Target: the ribonuclease VapC from an unclassified member of the Anaerolineae, MIEQFVLDAWALLALLQAEEPAASRVRELLLEGERDQVKLLLSIINLGEVYYRVGKRSDRADATDALEKIRHLKLTIVPASDEMVMAAADLKLEYAISYADAFAVALADRTGAILVSGDPELGQLHGRIEIERLRRDE
Binder: the starting minibinder, 68 residues long, KEKEKEKKLKKLLKELKEIFKGEKINIKEAKKIQAEIEKVYKKLNKKSKEKYKISFGISLLYLIEYLV

Co-folded model of the target and the binder:
């Protein structure tokens, strides 16, 4: 049984913005996923968030390019099924987190995966799920 | 001199993209270009890094499946 990680938009954007040390850690995880050393998961909702944040920060061409490259990795993109939507909604009843974050948390909760993120909002989830906290120096 | 580094980075990023548009991807050449991109990007000042960080970050994704 290999270790499982959920990446959220924060994690992927740290890589795409070259924000260290988070970027190096995320790149390492992506490489480990390609080598079948770990299983990587990403909610489709968080992929959409990456798309529009890259588009706003740069342009639509870069956003499309990033999306295309992410889709080619051994990163499993999990659909927003009725079950996932309701799980995320239920988390919104308990925690003051964004709806997009709720999908990442719900995915980690349902799979037992470690959520990899530097989003400070997720500190509320301590004890509910396992979180690998990413850091940025700047 | 900083503008020379920016010009070099832009050229390398374009070259990397062109490799991946081809029908047969020259992975050895792509790895060489990616290494040079990383080298040049690290030497940029803060203002230039901010300008190119998304392009650099996306370039890191190009080779991940081939570095195993």
Every structure and every effect on binding described here is computed, taken from a structure prediction model's own assessment of the interface; none is measured.

The first candidate carries K53F, on helix 3 of the binder. Its predicted binding is far weaker, so the starting design stays the baseline. In that design K53 lies against the target's Q17 and forms a salt bridge with the target's E19, although it also sits near R57, which has the same charge. The model cannot place F53 with confidence, so its new contacts are unreadable. A plausible reason is that a bulky aromatic ring replaces a flexible charged chain that has an acidic partner.

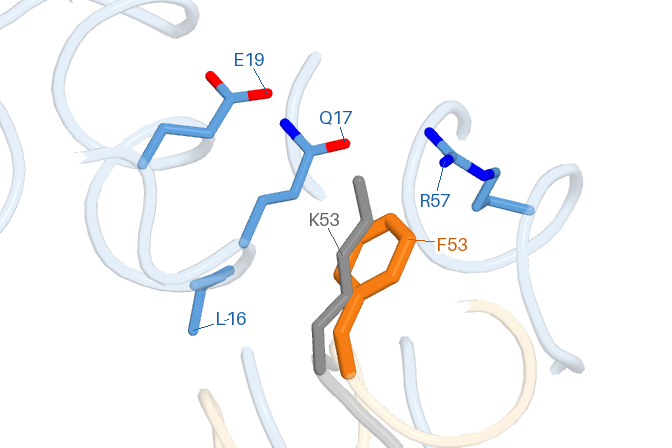
Close-up of K53F, with the old side chain in gray, the new one in orange and the target's L16, Q17, E19 and R57 in blue. The close-ups each come from a single predicted structure, whose polar contacts are dashed; the text counts only contacts that most of the models share.

The next candidate combines E50W/K53N/I54N, all on helix 3. Predicted binding is again far weaker, and the baseline is unchanged. Before the change, E50 forms a salt bridge with the target's R57, K53 has the contacts already described, and I54 rests on Q17, R57 and S58. None of the three new side chains is placed reliably. Together the mutations remove two charges and a hydrophobic side chain, which probably contributes to the loss, but nothing here separates their effects.

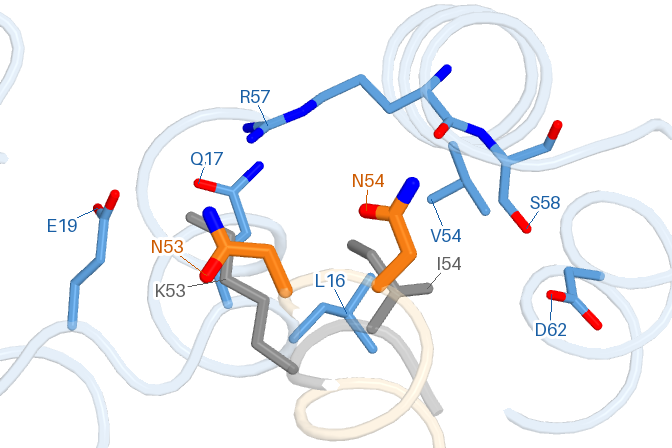
Close-up of I54N and K53N, with the target's L16, Q17, E19, V54, R57, S58 and D62 drawn.

Y62D, also on helix 3, is tested alone. It is predicted to weaken binding severely, and the baseline keeps its tyrosine. Y62 hydrogen-bonds to the target's D65 and covers both D65 and K69. The model offers no dependable position for D62. The likely problem is charge: aspartate gives up the aromatic ring and brings a second negative group towards the acidic D65.

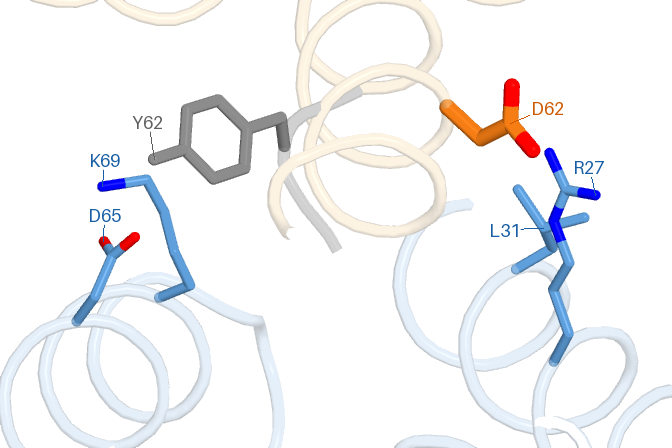
Close-up of Y62D, the variant laid onto the earlier design's pose, with the target's R27, L31, D65 and K69 drawn.

E50Q/G57P/I58L changes three positions along helix 3. The result is a large predicted loss, and none of the three is kept. In the baseline E50 pairs with the target's R57, G57 only grazes L15 and L16, and I58 lies on D62 and A66. The altered residues have no reliable placement. Proline is poorly tolerated within a helix, so G57P is a reasonable suspect, though glutamine also gives up the charge that pairs with R57.

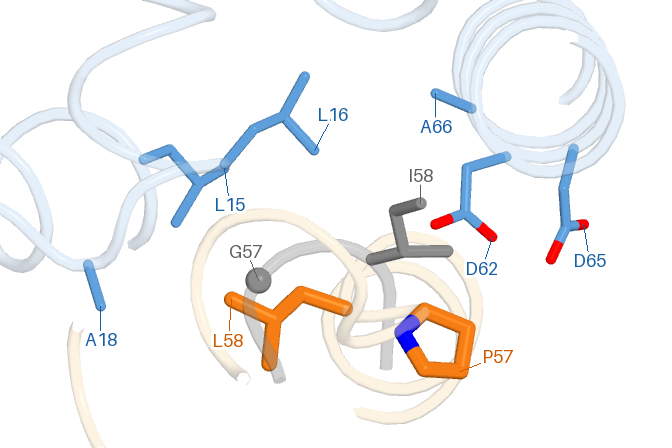
Close-up of I58L and G57P, the variant laid onto the earlier design's pose, with the target's L15, L16, A18, D62, D65 and A66 drawn.

S55N is a single mutation on helix 3. Predicted binding is essentially unchanged, and the baseline stays as it is. S55 has only marginal contact with the target's D62, whereas N55 hydrogen-bonds to it. Elsewhere, the binder's Y41 loses its contact with A18, and I64 loses its contact with E34. These losses may offset the new polar contact.

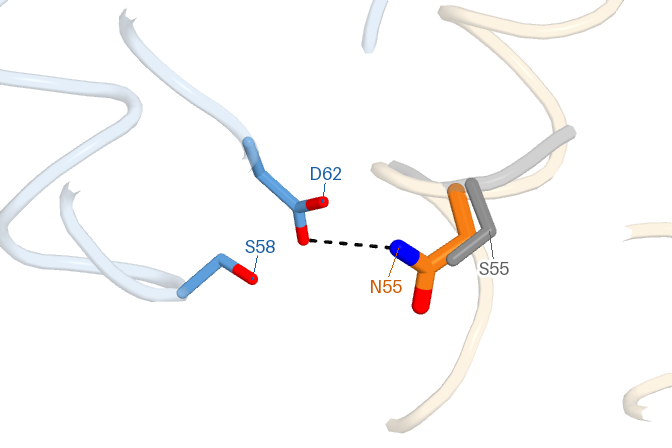
Close-up of S55N, with the target's S58 and D62 drawn.

The candidate I58G/E65I/V68A alters two helix 3 residues and the C-terminal loop residue V68. Its predicted binding is far weaker, and the baseline is retained. I58 covers the target's D62 and A66, E65 has slight contact with E34, H72 and L73, and V68 lies against E34 and R35. No new side chain is positioned with confidence. Glycine has no side chain with which to replace isoleucine's hydrophobic contact, a likely contributor, but the three effects cannot be told apart.

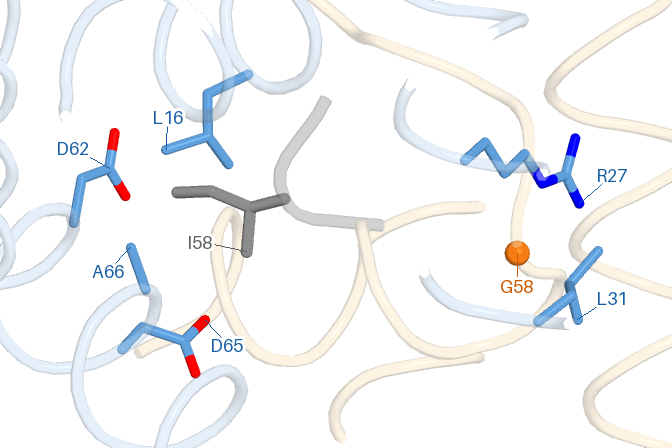
Close-up of I58G, the variant laid onto the earlier design's pose, with the target's L16, R27, L31, D62, D65 and A66 drawn.

E50Q/K53I/L61H again affects helix 3 alone. There is a large predicted loss, and the baseline does not move. The original E50 and K53 form salt bridges with the target's R57 and E19 respectively, while L61 rests on L16 and K69. The replacements cannot be located reliably. Both salt-bridging charges disappear and a polar ring replaces a hydrophobic leucine, so the loss is chemically unsurprising, but it belongs to the combination.

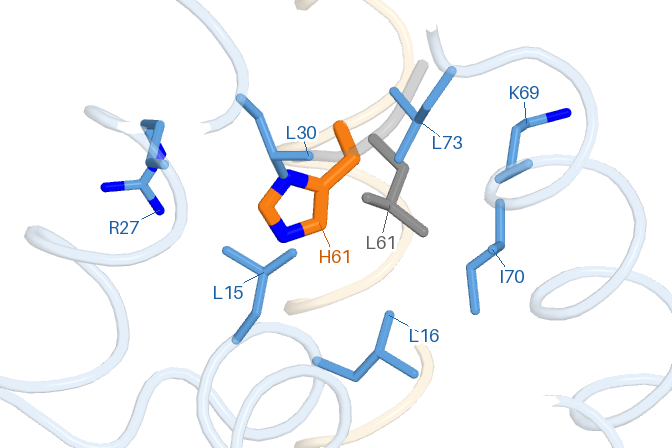
Close-up of L61H, with the target's L15, L16, R27, L30, K69, I70 and L73 drawn.

With L61V/Y62H/E65F, the model does place the altered interface. Predicted binding is weaker, though not drastically so, and the baseline stands. V61 exchanges L61's contact with the target's L16 for one with L73 and keeps K69. H62 has no lasting contact where Y62 engaged D65 and K69, while F65 settles on H72 and L73. The binder's S55 gains a hydrogen bond to D62 and I64 reaches R27, but E38 loses its salt bridge with R27, Y41 its contact with A18 and L60 its contact with L15. Losing the tyrosine's contacts may outweigh what the phenylalanine adds.

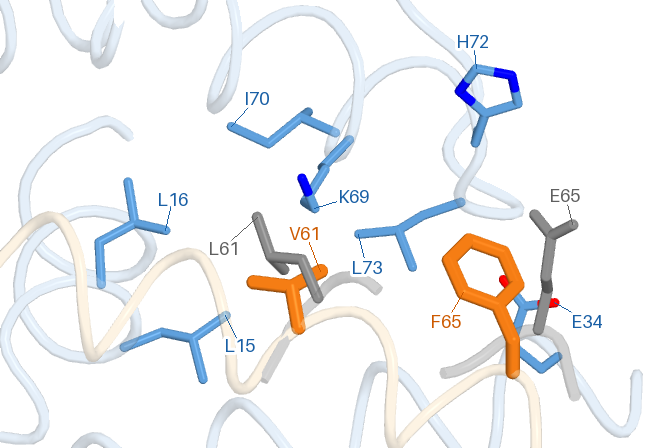
Close-up of L61V and E65F, with the target's L15, L16, E34, K69, I70, H72 and L73 drawn.

E50L/I58Y/I64F enlarges two hydrophobic side chains on helix 3 and replaces an acid with leucine. It is predicted to weaken binding greatly, and the baseline persists. E50 pairs with the target's R57, I58 covers D62 and A66, and I64 sits among L30, L31, E34 and L73. No confident placement exists for the new residues. The lost negative charge opposite R57 is one probable cause; the larger rings at 58 and 64 may be others.

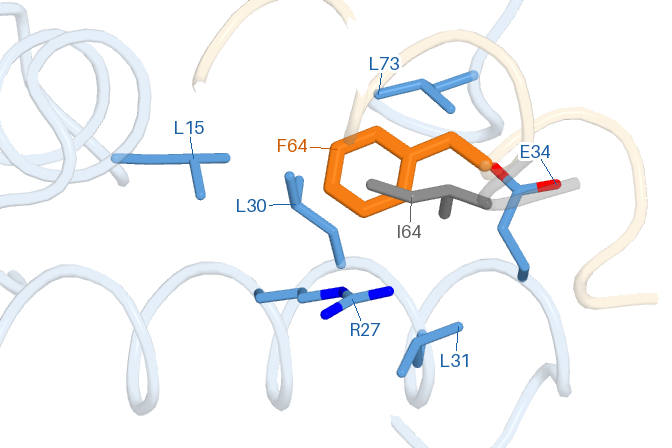
Close-up of I64F, the variant laid onto the earlier design's pose, with the target's L15, R27, L30, L31, E34 and L73 drawn.

I58L/Y62M/V68Q follows, with two mutations on helix 3 and one in the C-terminal loop. Predicted binding is weaker, and the baseline is kept. L58 touches more of the target than I58 did, adding L16 and D65 to D62 and A66. M62, however, keeps only K69 and loses the hydrogen bond to D65, and Q68 retains just a faint contact with R35. The binder's I54 gains L16, while E38 loses its salt bridge with R27 and I64 its contact with L31. Methionine cannot replace tyrosine's polar group, which may explain part of the loss.

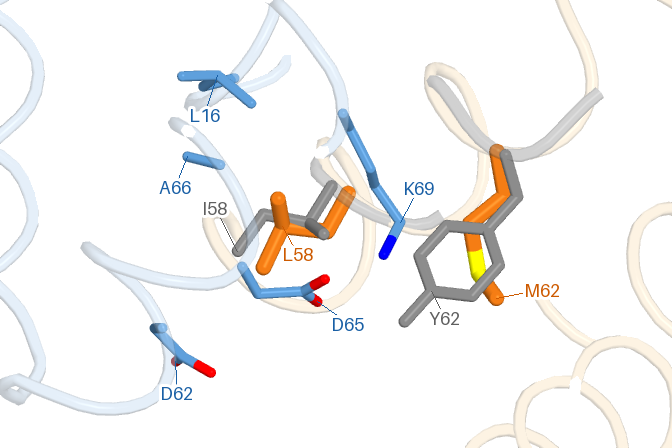
Close-up of I58L and Y62M, with the target's L16, D62, D65, A66 and K69 drawn.

E65D is a single mutation near the end of helix 3. Predicted binding stays about level, and E65 remains in the baseline. Both acids make the same slight contacts with the target's E34, H72 and L73, although the backbone hydrogen bond from the binder's L67 to R35 is lost. Since the negative charge is preserved, a small effect is reasonable.

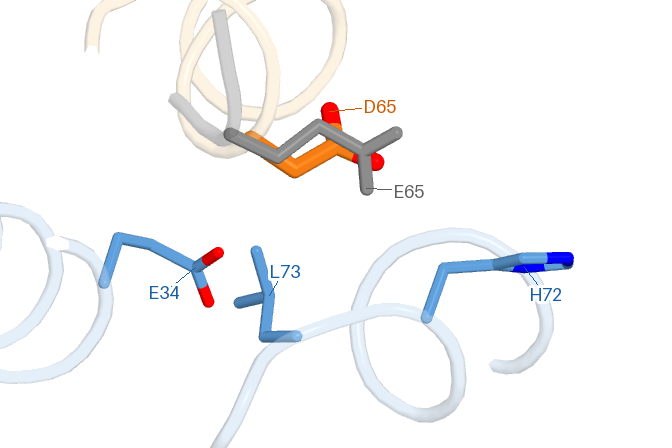
Close-up of E65D, with the target's E34, H72 and L73 drawn.

E65R is tested alone at the same position. Predicted binding is stronger, and R65 becomes part of the baseline. The slight contacts of E65 give way to a firmer one with the target's E34, and the arginine side chain hydrogen-bonds to the backbone of H72. The binder's I64 loses its own contact with E34. The gain probably reflects charge: a positive side chain suits the acidic E34 better than a negative one.

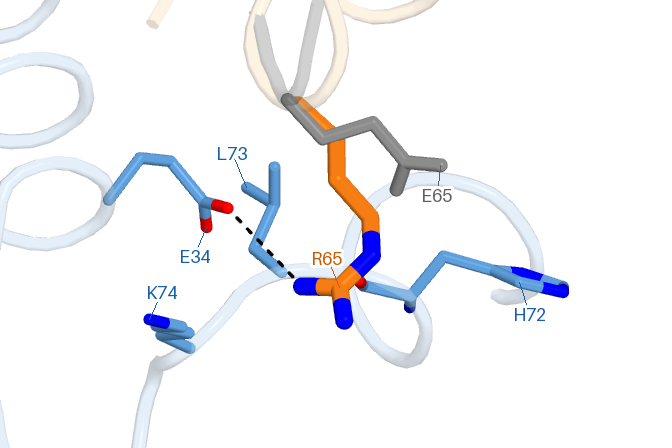
Close-up of E65R, with the target's E34, H72, L73 and K74 drawn.

L61V/Y62I/R65Y is built on that new baseline. It is predicted to weaken binding severely, so R65 stays. V61 touches the target's K69 and L73 rather than L16 and K69, I62 has no stable contact in place of Y62's hold on D65 and K69, and Y65 reaches H72 but no longer E34. New contacts do appear: the binder's K17 on D65, F20 on K69, and a hydrogen bond from S55 to D62. Against these, E38 loses its salt bridge with R27, F56 its contact with A18 and I64 its contact with L31. Removing both the polar group at 62 and the positive charge at 65 probably hurts, though the shares are unknown.

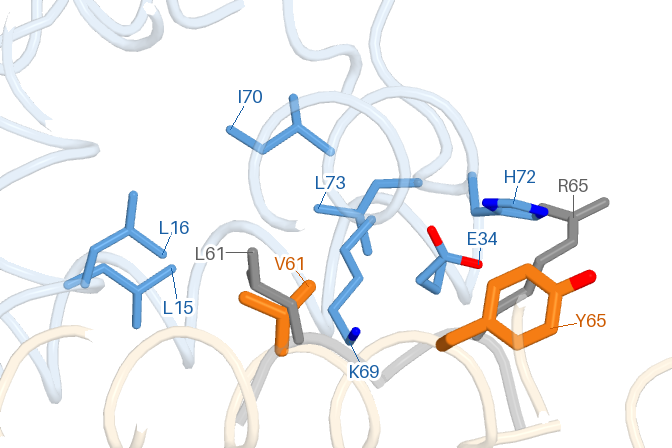
Close-up of L61V and R65Y, with the target's L15, L16, E34, K69, I70, H72 and L73 drawn.

E50D/I58L/L60I makes three conservative changes on helix 3. Predicted binding is stronger, and all three join R65 in the baseline. D50 keeps the salt bridge with the target's R57, and its backbone now hydrogen-bonds to the same residue. L58 adds L16 to the contacts with D62 and A66, and I60 lies against R27, where L60 only brushed L15 and R27. The binder's K17 also gains a salt bridge with D62 and I54 gains L16, while L61 gives up L16. The added contacts fit the gain, but the combination does not show which mutation matters most.

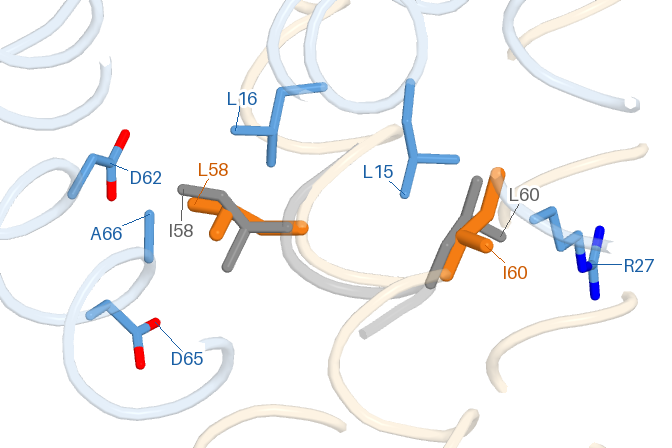
Close-up of I58L and L60I, with the target's L15, L16, R27, D62, D65 and A66 drawn.

G57L/I60S/I64M changes three more helix 3 positions. There is a large predicted loss, and the baseline is unaltered. G57 only skims the target's L15 and L16, I60 lies on R27, and I64 fills a hydrophobic site formed by L30, L31 and L73. The model has no reliable placement for any replacement. Serine's small polar side chain offers less hydrophobic contact than isoleucine, a possible factor, as is the added bulk at the glycine.

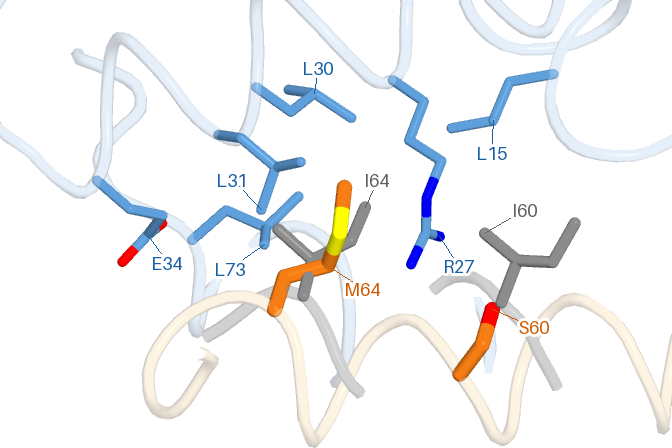
Close-up of I64M and I60S, with the target's L15, R27, L30, L31, E34 and L73 drawn.

K53V now appears as a single mutation. Predicted binding is much the same, and K53 stays in the baseline for now. The lysine here contacts the target's Q17 and lies near the like-charged R57; its former salt bridge with E19 is no longer present. V53 still contacts Q17. Relief from the like charge may balance the loss of a longer side chain.

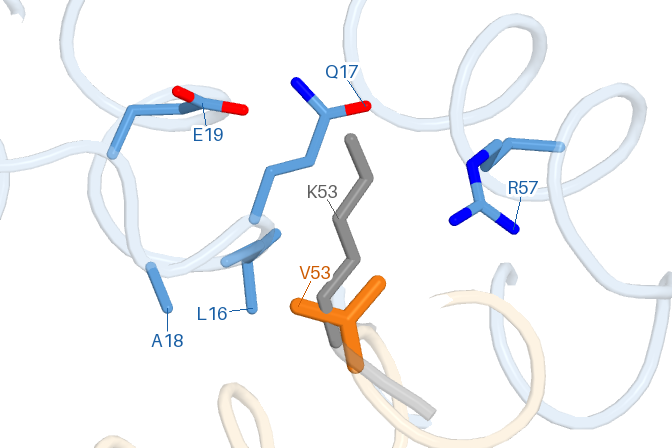
Close-up of K53V, with the target's L16, Q17, A18, E19 and R57 drawn.

K17R/L61E/I64V spans helix 1 and helix 3. Its predicted binding is far weaker, and nothing is carried forward. K17 forms a salt bridge with the target's D62, L61 contacts K69, and I64 sits on L30, L31 and L73. The new side chains cannot be placed confidently. Because K17R keeps its charge, the charged group at 61 and the smaller side chain at 64 look like likelier causes, but the contacts do not settle it.

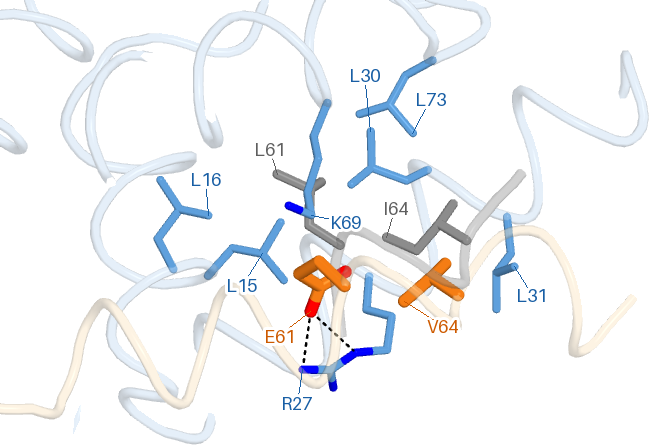
Close-up of L61E and I64V, with the target's L15, L16, R27, L30, L31, K69 and L73 drawn.

I54W/G57I/R65A combines two larger side chains with one much smaller one, all on helix 3. The predicted loss is large, and the baseline holds. I54 contacts the target's L16, Q17, R57 and S58, G57 makes only light contact with L15 and L16, and R65 lies on H72. None of the substitutes has a trustworthy position. Extra bulk at 54 and 57 may not fit, and alanine removes the positive charge at 65; their contributions remain mixed.

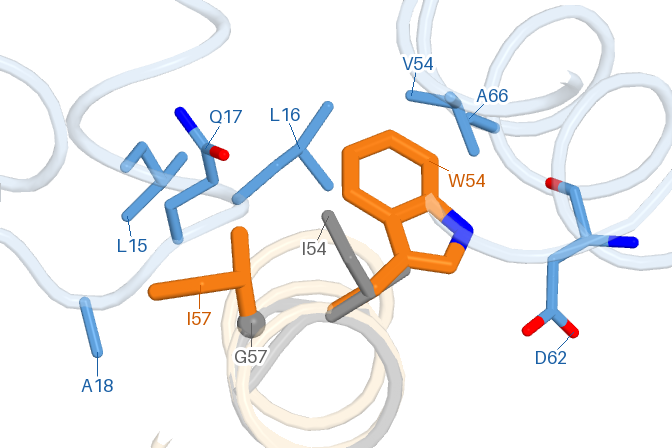
Close-up of I54W and G57I, the variant laid onto the earlier design's pose, with the target's L15, L16, Q17, A18, V54, D62 and A66 drawn.

L9F/K53V/S55K places one mutation on helix 1 and two on helix 3. Predicted binding is stronger, and all three enter the baseline. Neither L9 nor F9 has a steady contact with the target, and V53 keeps the contact with Q17. K55 replaces the marginal contact of S55 with a salt bridge to D59 and D62, while the binder's K17 loses its own salt bridge with D62. The positive charge at 55 suits this acidic pair and is the likeliest source of the gain, since K53V alone changes little; a contribution from L9F cannot be excluded.

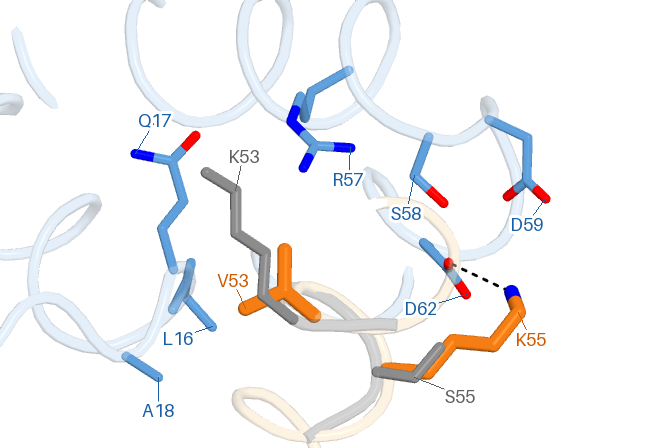
Close-up of K53V and S55K, with the target's L16, Q17, A18, R57, S58, D59 and D62 drawn.

This last candidate is the best overall, with far stronger predicted binding than the starting design. It carries L9F/E50D/K53V/S55K/I58L/L60I/E65R.

Final design: KEKEKEKKFKKLLKELKEIFKGEKINIKEAKKIQAEIEKVYKKLNKKSKDKYVIKFGLSILYLIRYLV

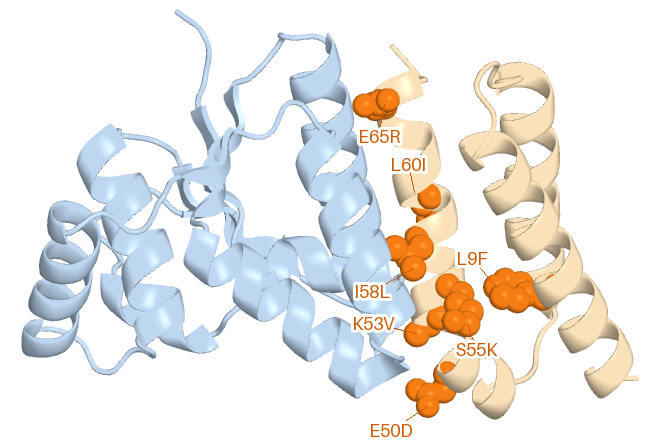
The whole final complex, with the target in pale blue, the binder in pale orange and the side chains that differ from the start as orange spheres.

Taken together, the predictions favor a binder whose third helix and C-terminal loop carry the interface, with charges matched to the target and compact hydrophobic side chains between them. Position 50 favors an acid facing the target's R57: aspartate is part of a gain, while every candidate with a neutral side chain there loses. Position 55 favors lysine near D59 and D62, although its gain comes in company; asparagine is neutral. Position 65 favors arginine near E34 and H72, the clearest single gain, whereas aspartate merely matches glutamate.

Y62 is best kept for its contacts with D65 and K69. Aspartate alone is severely harmful there, and histidine, isoleucine and methionine occur only in losing combinations. Hydrophobic residues suit 54, 58, 60, 61 and 64, in the final design isoleucine, leucine, isoleucine, leucine and isoleucine. Leucine at 58 depends on its companions, appearing in both losing and winning sets. At 61 and 64 every substitution accompanies a loss, even hydrophobic ones, so the original residues are the safer choice. Position 53 accepts valine beside Q17, but phenylalanine is strongly disfavored in the starting design.

The predictions also advise against replacing G57, since proline, leucine and isoleucine all occur in heavily losing combinations, and against trimming V68 or making it polar, though neither change is tested alone. What to avoid most is a negative charge facing D65, the loss of the acid opposite R57, and added bulk where the helix lies close to the target.